# Designing a minibinder for a Chloroflexota flavin oxidoreductase

The target is a flavin oxidoreductase from Chloroflexota, or possibly one domain of it.

Target sequence: MSKENFVTEYRKTMSSFATGVTVVTTLDGNNYIHGMTANSFTSVSLDPPTVLVCIGHTRNTMTHVNNTNEFAINILSDKQKHIADYFAKEQTSEDENLELNWSIKFGSPYIEGAIAFLKANVVKKYNYGDHAIVLGEVQGIDTQKGNPLLYYHSNYLFVPNSS

Starting minibinder sequence: EPEYRRLLRRFGELAKSRPSGRLAEDDPDYLALFREFLAALKAAVRAAGEPPGRVSQASFRIQKLLLAWNPGKDQSVEEMNAKILEEIRRR

The two are predicted to dock like this:
Amino acid sequence: MSKENFVTEYRKTMSSFATGVTVVTTLDGNNYIHGMTANSFTSVSLDPPTVLVCIGHTRNTMTHVNNTNEFAINILSDKQKHIADYFAKEQTSEDENLELNWSIKFGSPYIEGAIAFLKANVVKKYNYGDHAIVLGEVQGIDTQKGNPLLYYHSNYLFVPNSS
Amino acid sequence: EPEYRRLLRRFGELAKSRPSGRLAEDDPDYLALFREFLAALKAAVRAAGEPPGRVSQASFRIQKLLLAWNPGKDQSVEEMNAKILEEIRRR
């Protein structure tokens, strides 16, 4: 099997693992918000409360995490596919119809309407291949009512009983 | 006068009513007013022929300005308005 075929099969295989969808948010030194759509997020520990996210070395988010030593996780609702799409790309363009409003939770950027939020301080980073595993100790947590945005077989999906 | 300017004066009054002279990020009255303000500000920007997404992009910085604002000691409503508009124009 060629290297290209194996990578294709790897992506296909991993797409069978249904996940929620997050936007990882950071601030730069001018309080501009940077965001990255990610599903490579999981809990790690209860004591101390710890999560991880995997971030590609070439993503701008990695630079801002390195500079600030903190990040936030916004777990998206089923009404926020457009926000997931927006932050899946490196380029940012204005969209006058984009329903994206920010507020502040624990001093960090919160996407209005996200069903869950956590703020974390980075405690470890582990580089391997084209990504880093970024471990964060959770400093603040908040949850809201709503159904999650899902990701399965490389498609955004919704909870079948949410309507 | 645009609706967002009236709402900005209400921010000033609300902040003055608090013991600290400032609003807190988790204050329910602040959160409700900010949602109304943001919608009105987007409408004003749209009416001026500008994309309302500029307001969304600046909203975190606008919130930082409003939460730091002590109208009893600091900038007037007019000065705060000018700062908010500057953030919307800033890239």

All structures and binding effects here are computed, and only experiments could confirm them.

## Candidate 1: E25D, R35G, K42R, R61F

Making E25D, R35G, K42R and R61F in the starting design, our first template, gives much lower predicted affinity. The candidate has no reliable bound structure. In the template, E25 hydrogen-bonds to the backbone of target F106, R35 forms a salt bridge with target E112, K42 hydrogen-bonds to target N101, and R61 lies against target N31 and Y32. All are disturbed at once, so none can be singled out.

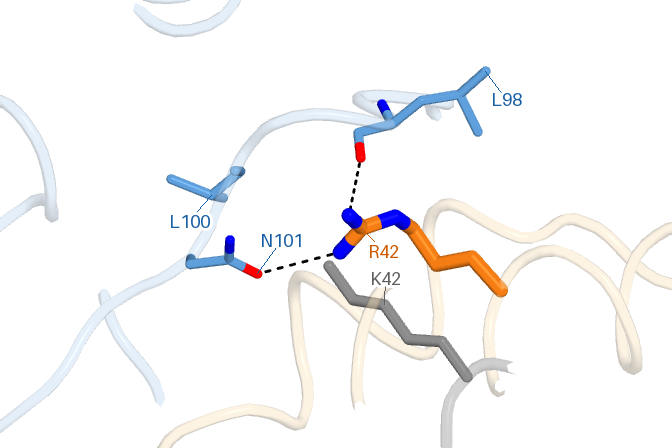
K42R near target L98, L100 and N101, with the old side chain gray, the new one orange and target residues blue. These views use one predicted model apiece and draw its polar contacts as dashes; the discussion ignores those that don't recur across predictions.

## Candidate 2: S59I, F60W, K64F, R91W

With S59I, F60W, K64F and R91W, the binder is predicted to bind far worse. No convincing complex forms. Binder F60, on helix 3, normally nestles among target L27, N31, I33, I104, S108 and P109. Tryptophan may be too large there, although the other changes also add bulk beside the target.

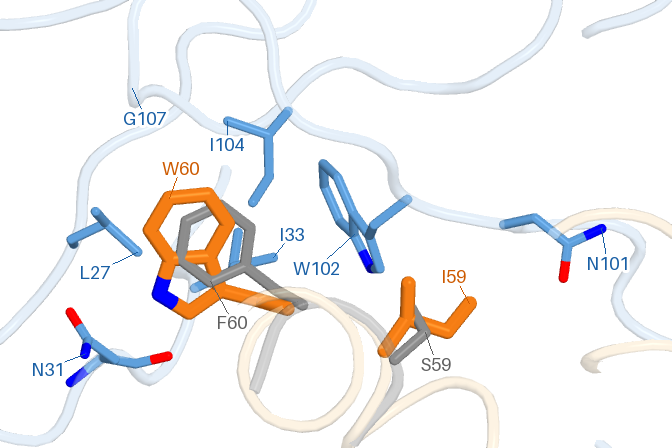
F60W and S59I overlaid on the template's pose, near target L27, I33, W102 and I104.

## Candidate 3: Q57I, R61H

The pair Q57I and R61H is predicted to be very damaging, and the binder's placement becomes uncertain. Q57 rests against target E94, with R61 a helical turn away. The shorter replacements may not reach the same surfaces.

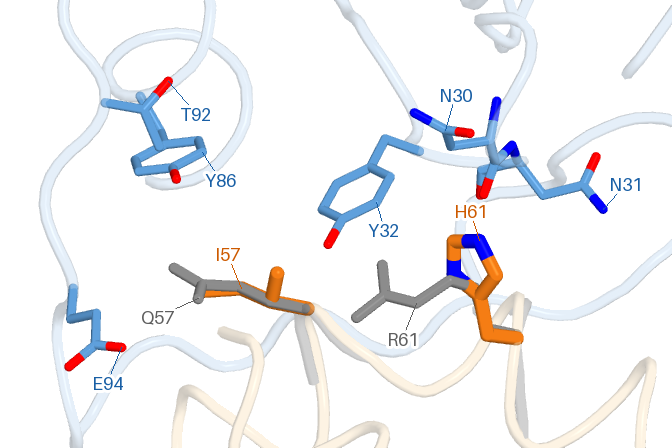
Q57I and R61H overlaid on the template's pose, near target N31, Y32 and E94.

## Candidate 4: F34Y, R54V, R61A, R90Y

Predicted affinity is far lower with F34Y, R54V, R61A and R90Y. The model finds no dependable pose. Binder F34 only grazes the target, but R54 touches target E94, and both R61 and R90 touch target Y32. Removing these arginines may cost packing as well as attraction to an acidic surface.

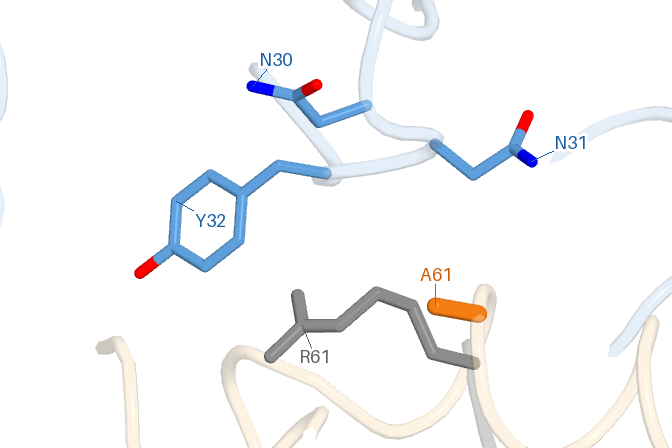
R61A beside target N30, N31 and Y32.

## Candidate 5: Q57V

Q57V alone is predicted to bind worse. Its position on the target is unresolved. Valine is short, branches near the backbone and is less suited to helices than glutamine, so it plausibly gives up the contact with target E94 for nothing in return.

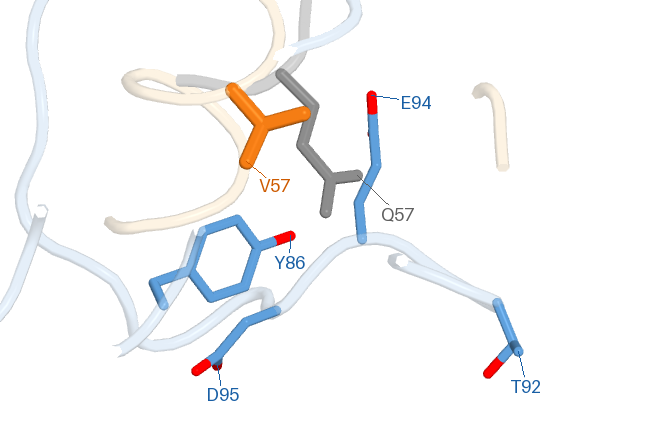
Q57V near target Y86, T92, E94 and D95.

## Candidate 6: Q63G, N70D

Combining Q63G with N70D is predicted to be highly damaging. No trustworthy pose remains. Q63 hydrogen-bonds to the backbone of target W102 and lies along S103 and I104 on the same strand. Glycine removes that side chain and tends to loosen helices, making it a likelier cause than N70D, at a loop position with no lasting target contact.

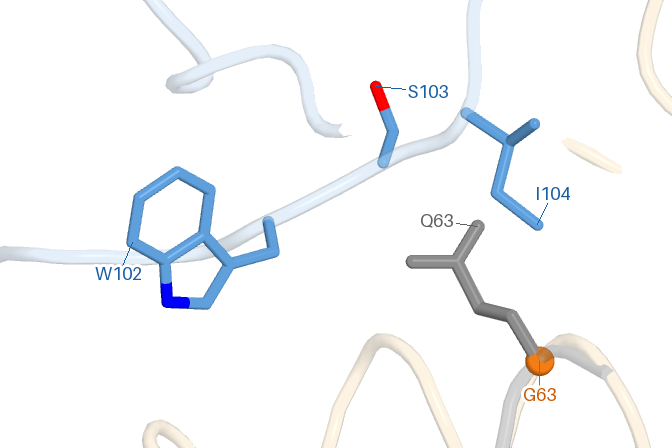
Q63G overlaid on the template's pose, beside target W102, S103 and I104.

## Candidate 7: Q57W

With Q57W, predicted affinity is higher, and this candidate becomes the template. Where glutamine meets only target E94, tryptophan spreads across Y86, F87, E94, D95, L100 and W102 and hydrogen-bonds to the D95 backbone. Burying its ring among aromatic and aliphatic neighbors probably explains the gain. Binder S56 and S59 also gain hydrogen bonds to target N101 and the W102 backbone respectively, while binder R91 loses its backbone bond to target Y32.

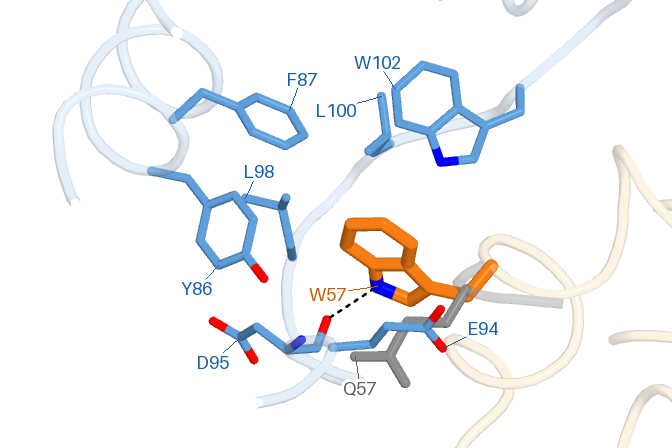
Q57W among target Y86, F87, D95, L100 and W102.

## Candidate 8: W57M

W57M is predicted to bind much worse. Methionine merely brushes target W102, leaving the rest of tryptophan's patch uncovered. The new hydrogen bonds from binder S56 and S59 vanish, as does one from binder R90 to target Y32, suggesting that the ring helps seat the whole binder.

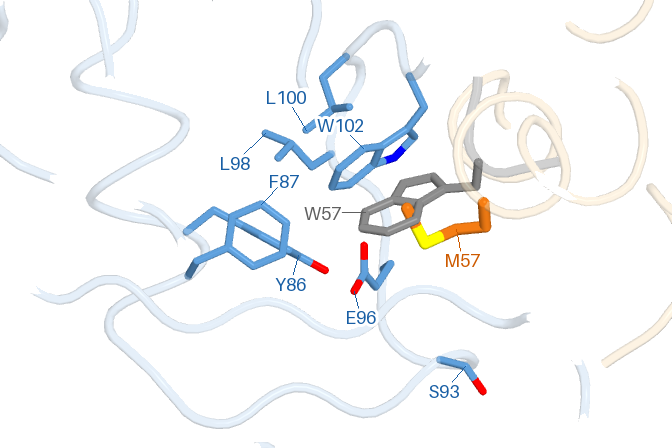
W57M near target Y86, F87, L100 and W102.

## Candidate 9: E25D, Q63I, I84L, L85Y

The set E25D, Q63I, I84L and L85Y gives much lower predicted affinity. No clear binding arrangement emerges. In this template, E25 hydrogen-bonds to the backbone of target F106 and G107, which the shorter aspartate may not reach. Isoleucine cannot make Q63's side-chain hydrogen bond. Binder positions 84 and 85, on helix 4, have no persistent target contact.

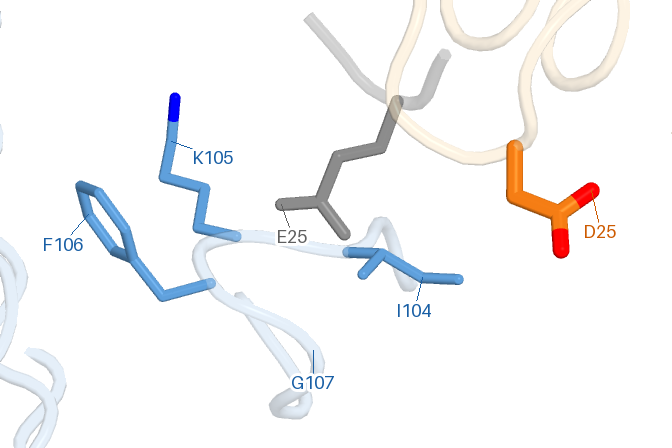
E25D overlaid on the template's pose, near target I104, K105, F106 and G107.

## Candidate 10: V45A

V45A is predicted to be tolerated, with about the same affinity, and is not kept. Neither side chain at this helix 2 position engages the target steadily. Elsewhere, binder R91 gains a salt bridge with target E94 and binder W57 loses its packing against target D95.

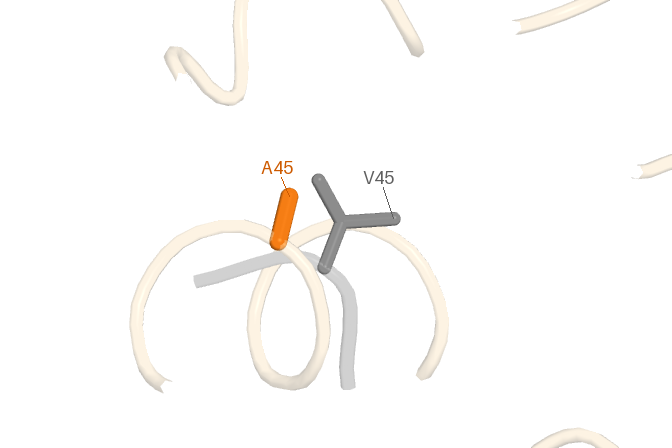
V45A, with no target residue close enough to draw.

## Candidate 11: E25L, L38D, P51L, L67Q

Together, E25L, L38D, P51L and L67Q are predicted to be severely damaging. The complex cannot be modelled reliably. Leucine cannot supply E25's hydrogen bonds, and L38D puts a charge where a hydrocarbon side chain meets target N101. Binder P51 touches target E96 and binder L67 skims target I104, so any of the changes could contribute.

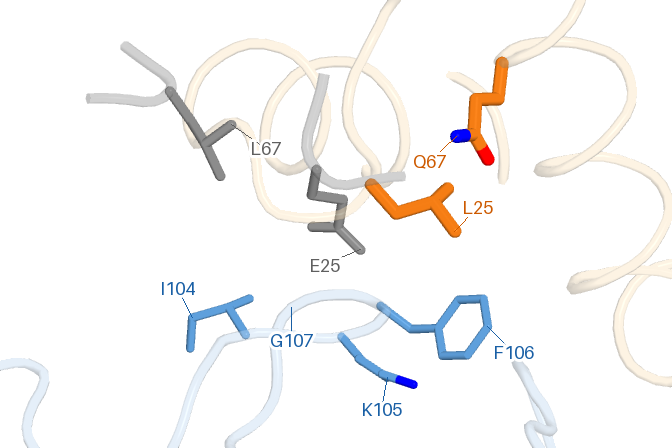
E25L and L67Q near target I104, K105, F106 and G107.

## Candidate 12: D26N

D26N leaves predicted affinity essentially unchanged, and the template stays. Although it neighbors E25, this binder loop position makes no regular target contact with or without its charge. Binder R91 regains its backbone hydrogen bond to target Y32, without evident benefit.

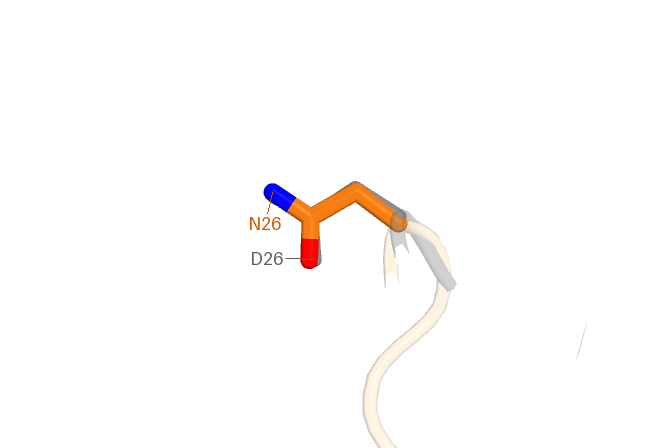
D26N, with no target residue near enough to show.

## Candidate 13: E25Y

E25Y by itself is predicted to bind far worse. The binder has no well-defined pose. Glutamate's carboxylate is well suited to accepting hydrogen bonds from the backbone of the target's F106–G107 loop, whereas tyrosine is bulky and uncharged. Together with the aspartate and leucine candidates, this suggests that both reach and charge matter.

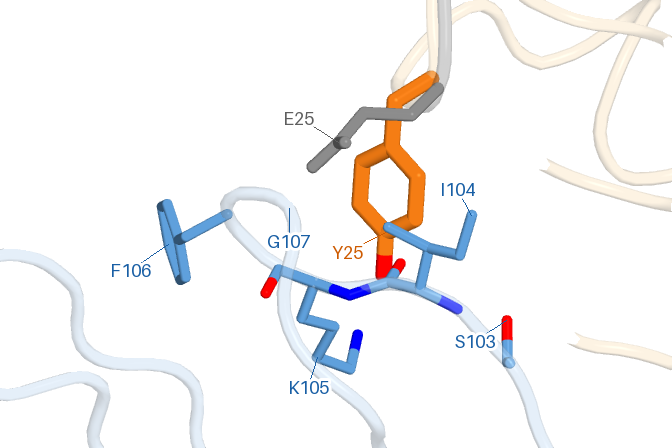
E25Y overlaid on the template's pose, beside target I104, F106 and G107.

## Candidate 14: F34L, I88L

Predicted affinity is higher with F34L and I88L, and both join the template. Neither position, on binder helices 2 and 4, steadily touches the target before or after, so contacts do not explain the gain. Better packing within the binder is one possibility.

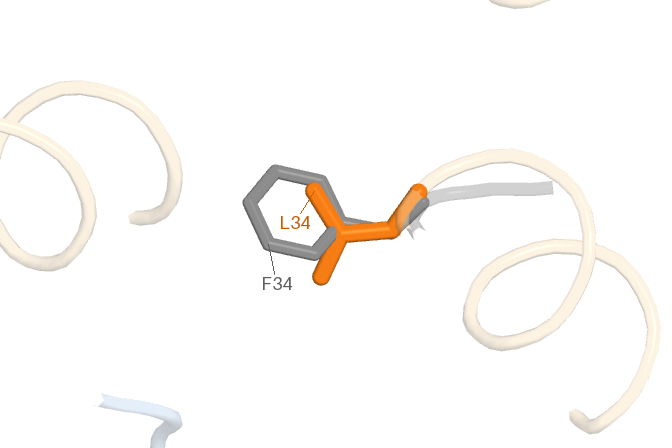
F34L, with no target residue within drawing range.

## Candidate 15: W57M

On the updated template, W57M is predicted to be damaging. Methionine trades tryptophan's broad patch for a contact with target S93, and the binder shifts. Binder K42 switches its hydrogen bond from target N101 to the L100 backbone, and binder R54 loses its salt bridge with target E96. New packing by binder S59 and F60 apparently does not compensate.

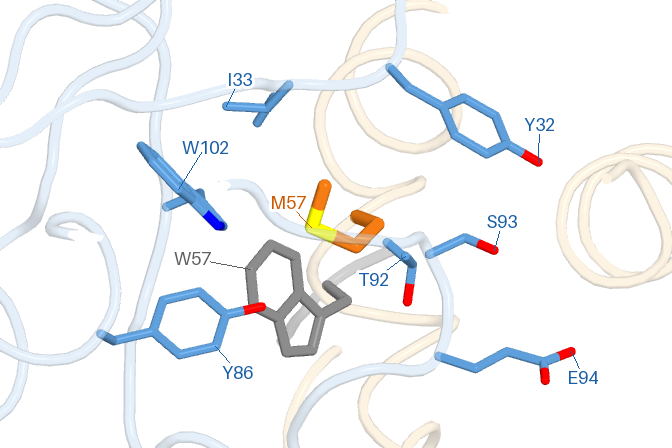
W57M near target Y86, S93, E94 and W102.

## Candidate 16: V45A, W57M, K64R, Q75E

The combination V45A, W57M, K64R and Q75E is predicted to bind better, and it becomes the template. M57 now lies against target Y32 and I33 instead of tryptophan's patch. Where K64 rests on target I104, R64 meets target N31 and hydrogen-bonds to the G107 backbone. Binder R46 gains a salt bridge with target E99, which binder P52 also touches, and binder F60 adds target W102.

Binder positions 45 and 75 make no steady target contact. K64R is an attractive explanation but is never tested alone, so the credit belongs to the combination. A change that hurts by itself can fit in different company.

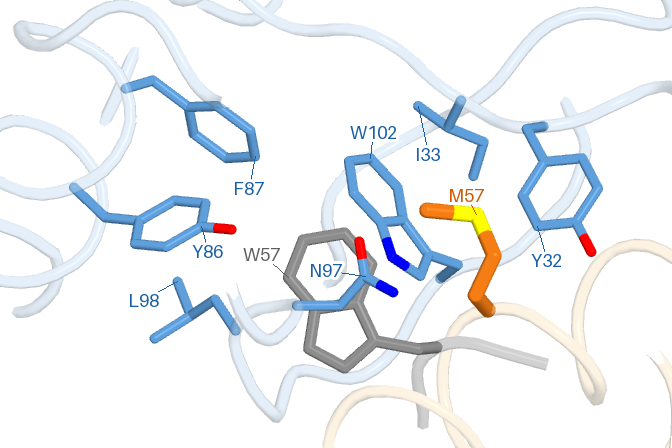
W57M near target Y32, I33, Y86 and W102.

## Candidate 17: K42E, F60L, L67M, R91K

With K42E, F60L, L67M and R91K, predicted affinity is much lower. No credible pose is found. K42E reverses the charge of target N101's partner near acidic target E99, and leucine probably underfills the space that binder F60 occupies. L67M and R91K look milder, since L67 hardly meets the target and R91 bonds through its backbone.

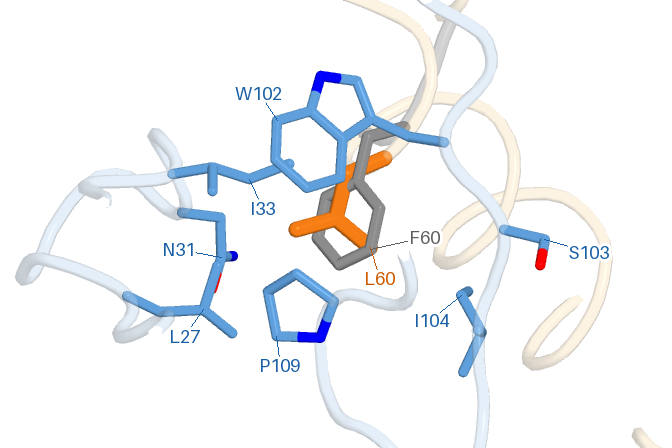
F60L overlaid on the template's pose, among target L27, I33, W102, I104 and P109.

## What the predictions favor

The best design is candidate 16, which carries F34L, V45A, Q57M, K64R, Q75E and I88L. It is predicted to bind far better than the start, with a confidently modelled interface.

Its sequence: EPEYRRLLRRFGELAKSRPSGRLAEDDPDYLALLREFLAALKAAARAAGEPPGRVSMASFRIQRLLLAWNPGKDESVEEMNAKILEELRRR

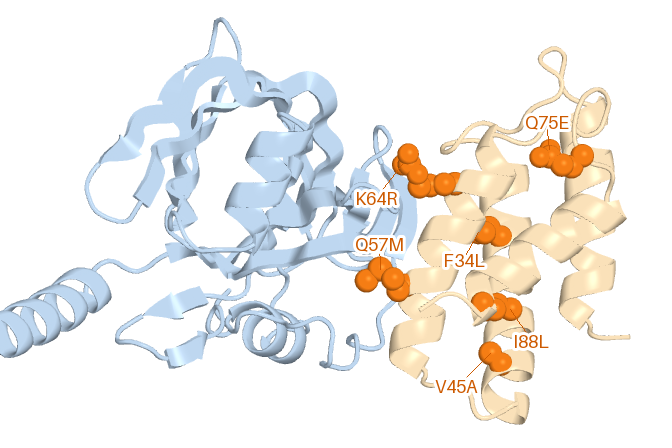
The final complex, with the target pale blue, the binder pale orange and side chains that differ from the start as orange spheres.

The predictions favor a binder whose helix 3 sets phenylalanine at position 60 against target L27, I33, W102, I104 and P109. Around it, polar side chains hydrogen-bond to the target's backbone: E25 to F106 and G107, S56 to L100, Q63 to W102, and R64 to G107. Binder K42 and R46 supply basic partners for target N101 and E99, while binder R61, R90 and R91 hold the target's N30–Y32 stretch.

Position 57 favors a long hydrophobic side chain, with tryptophan helping on its own and methionine only in the final combination. Avoid short, branched residues there, and keep glutamate at 25. Replacing F60, R61, Q63 or K42 also looks risky, though that evidence comes only from candidates with several changes.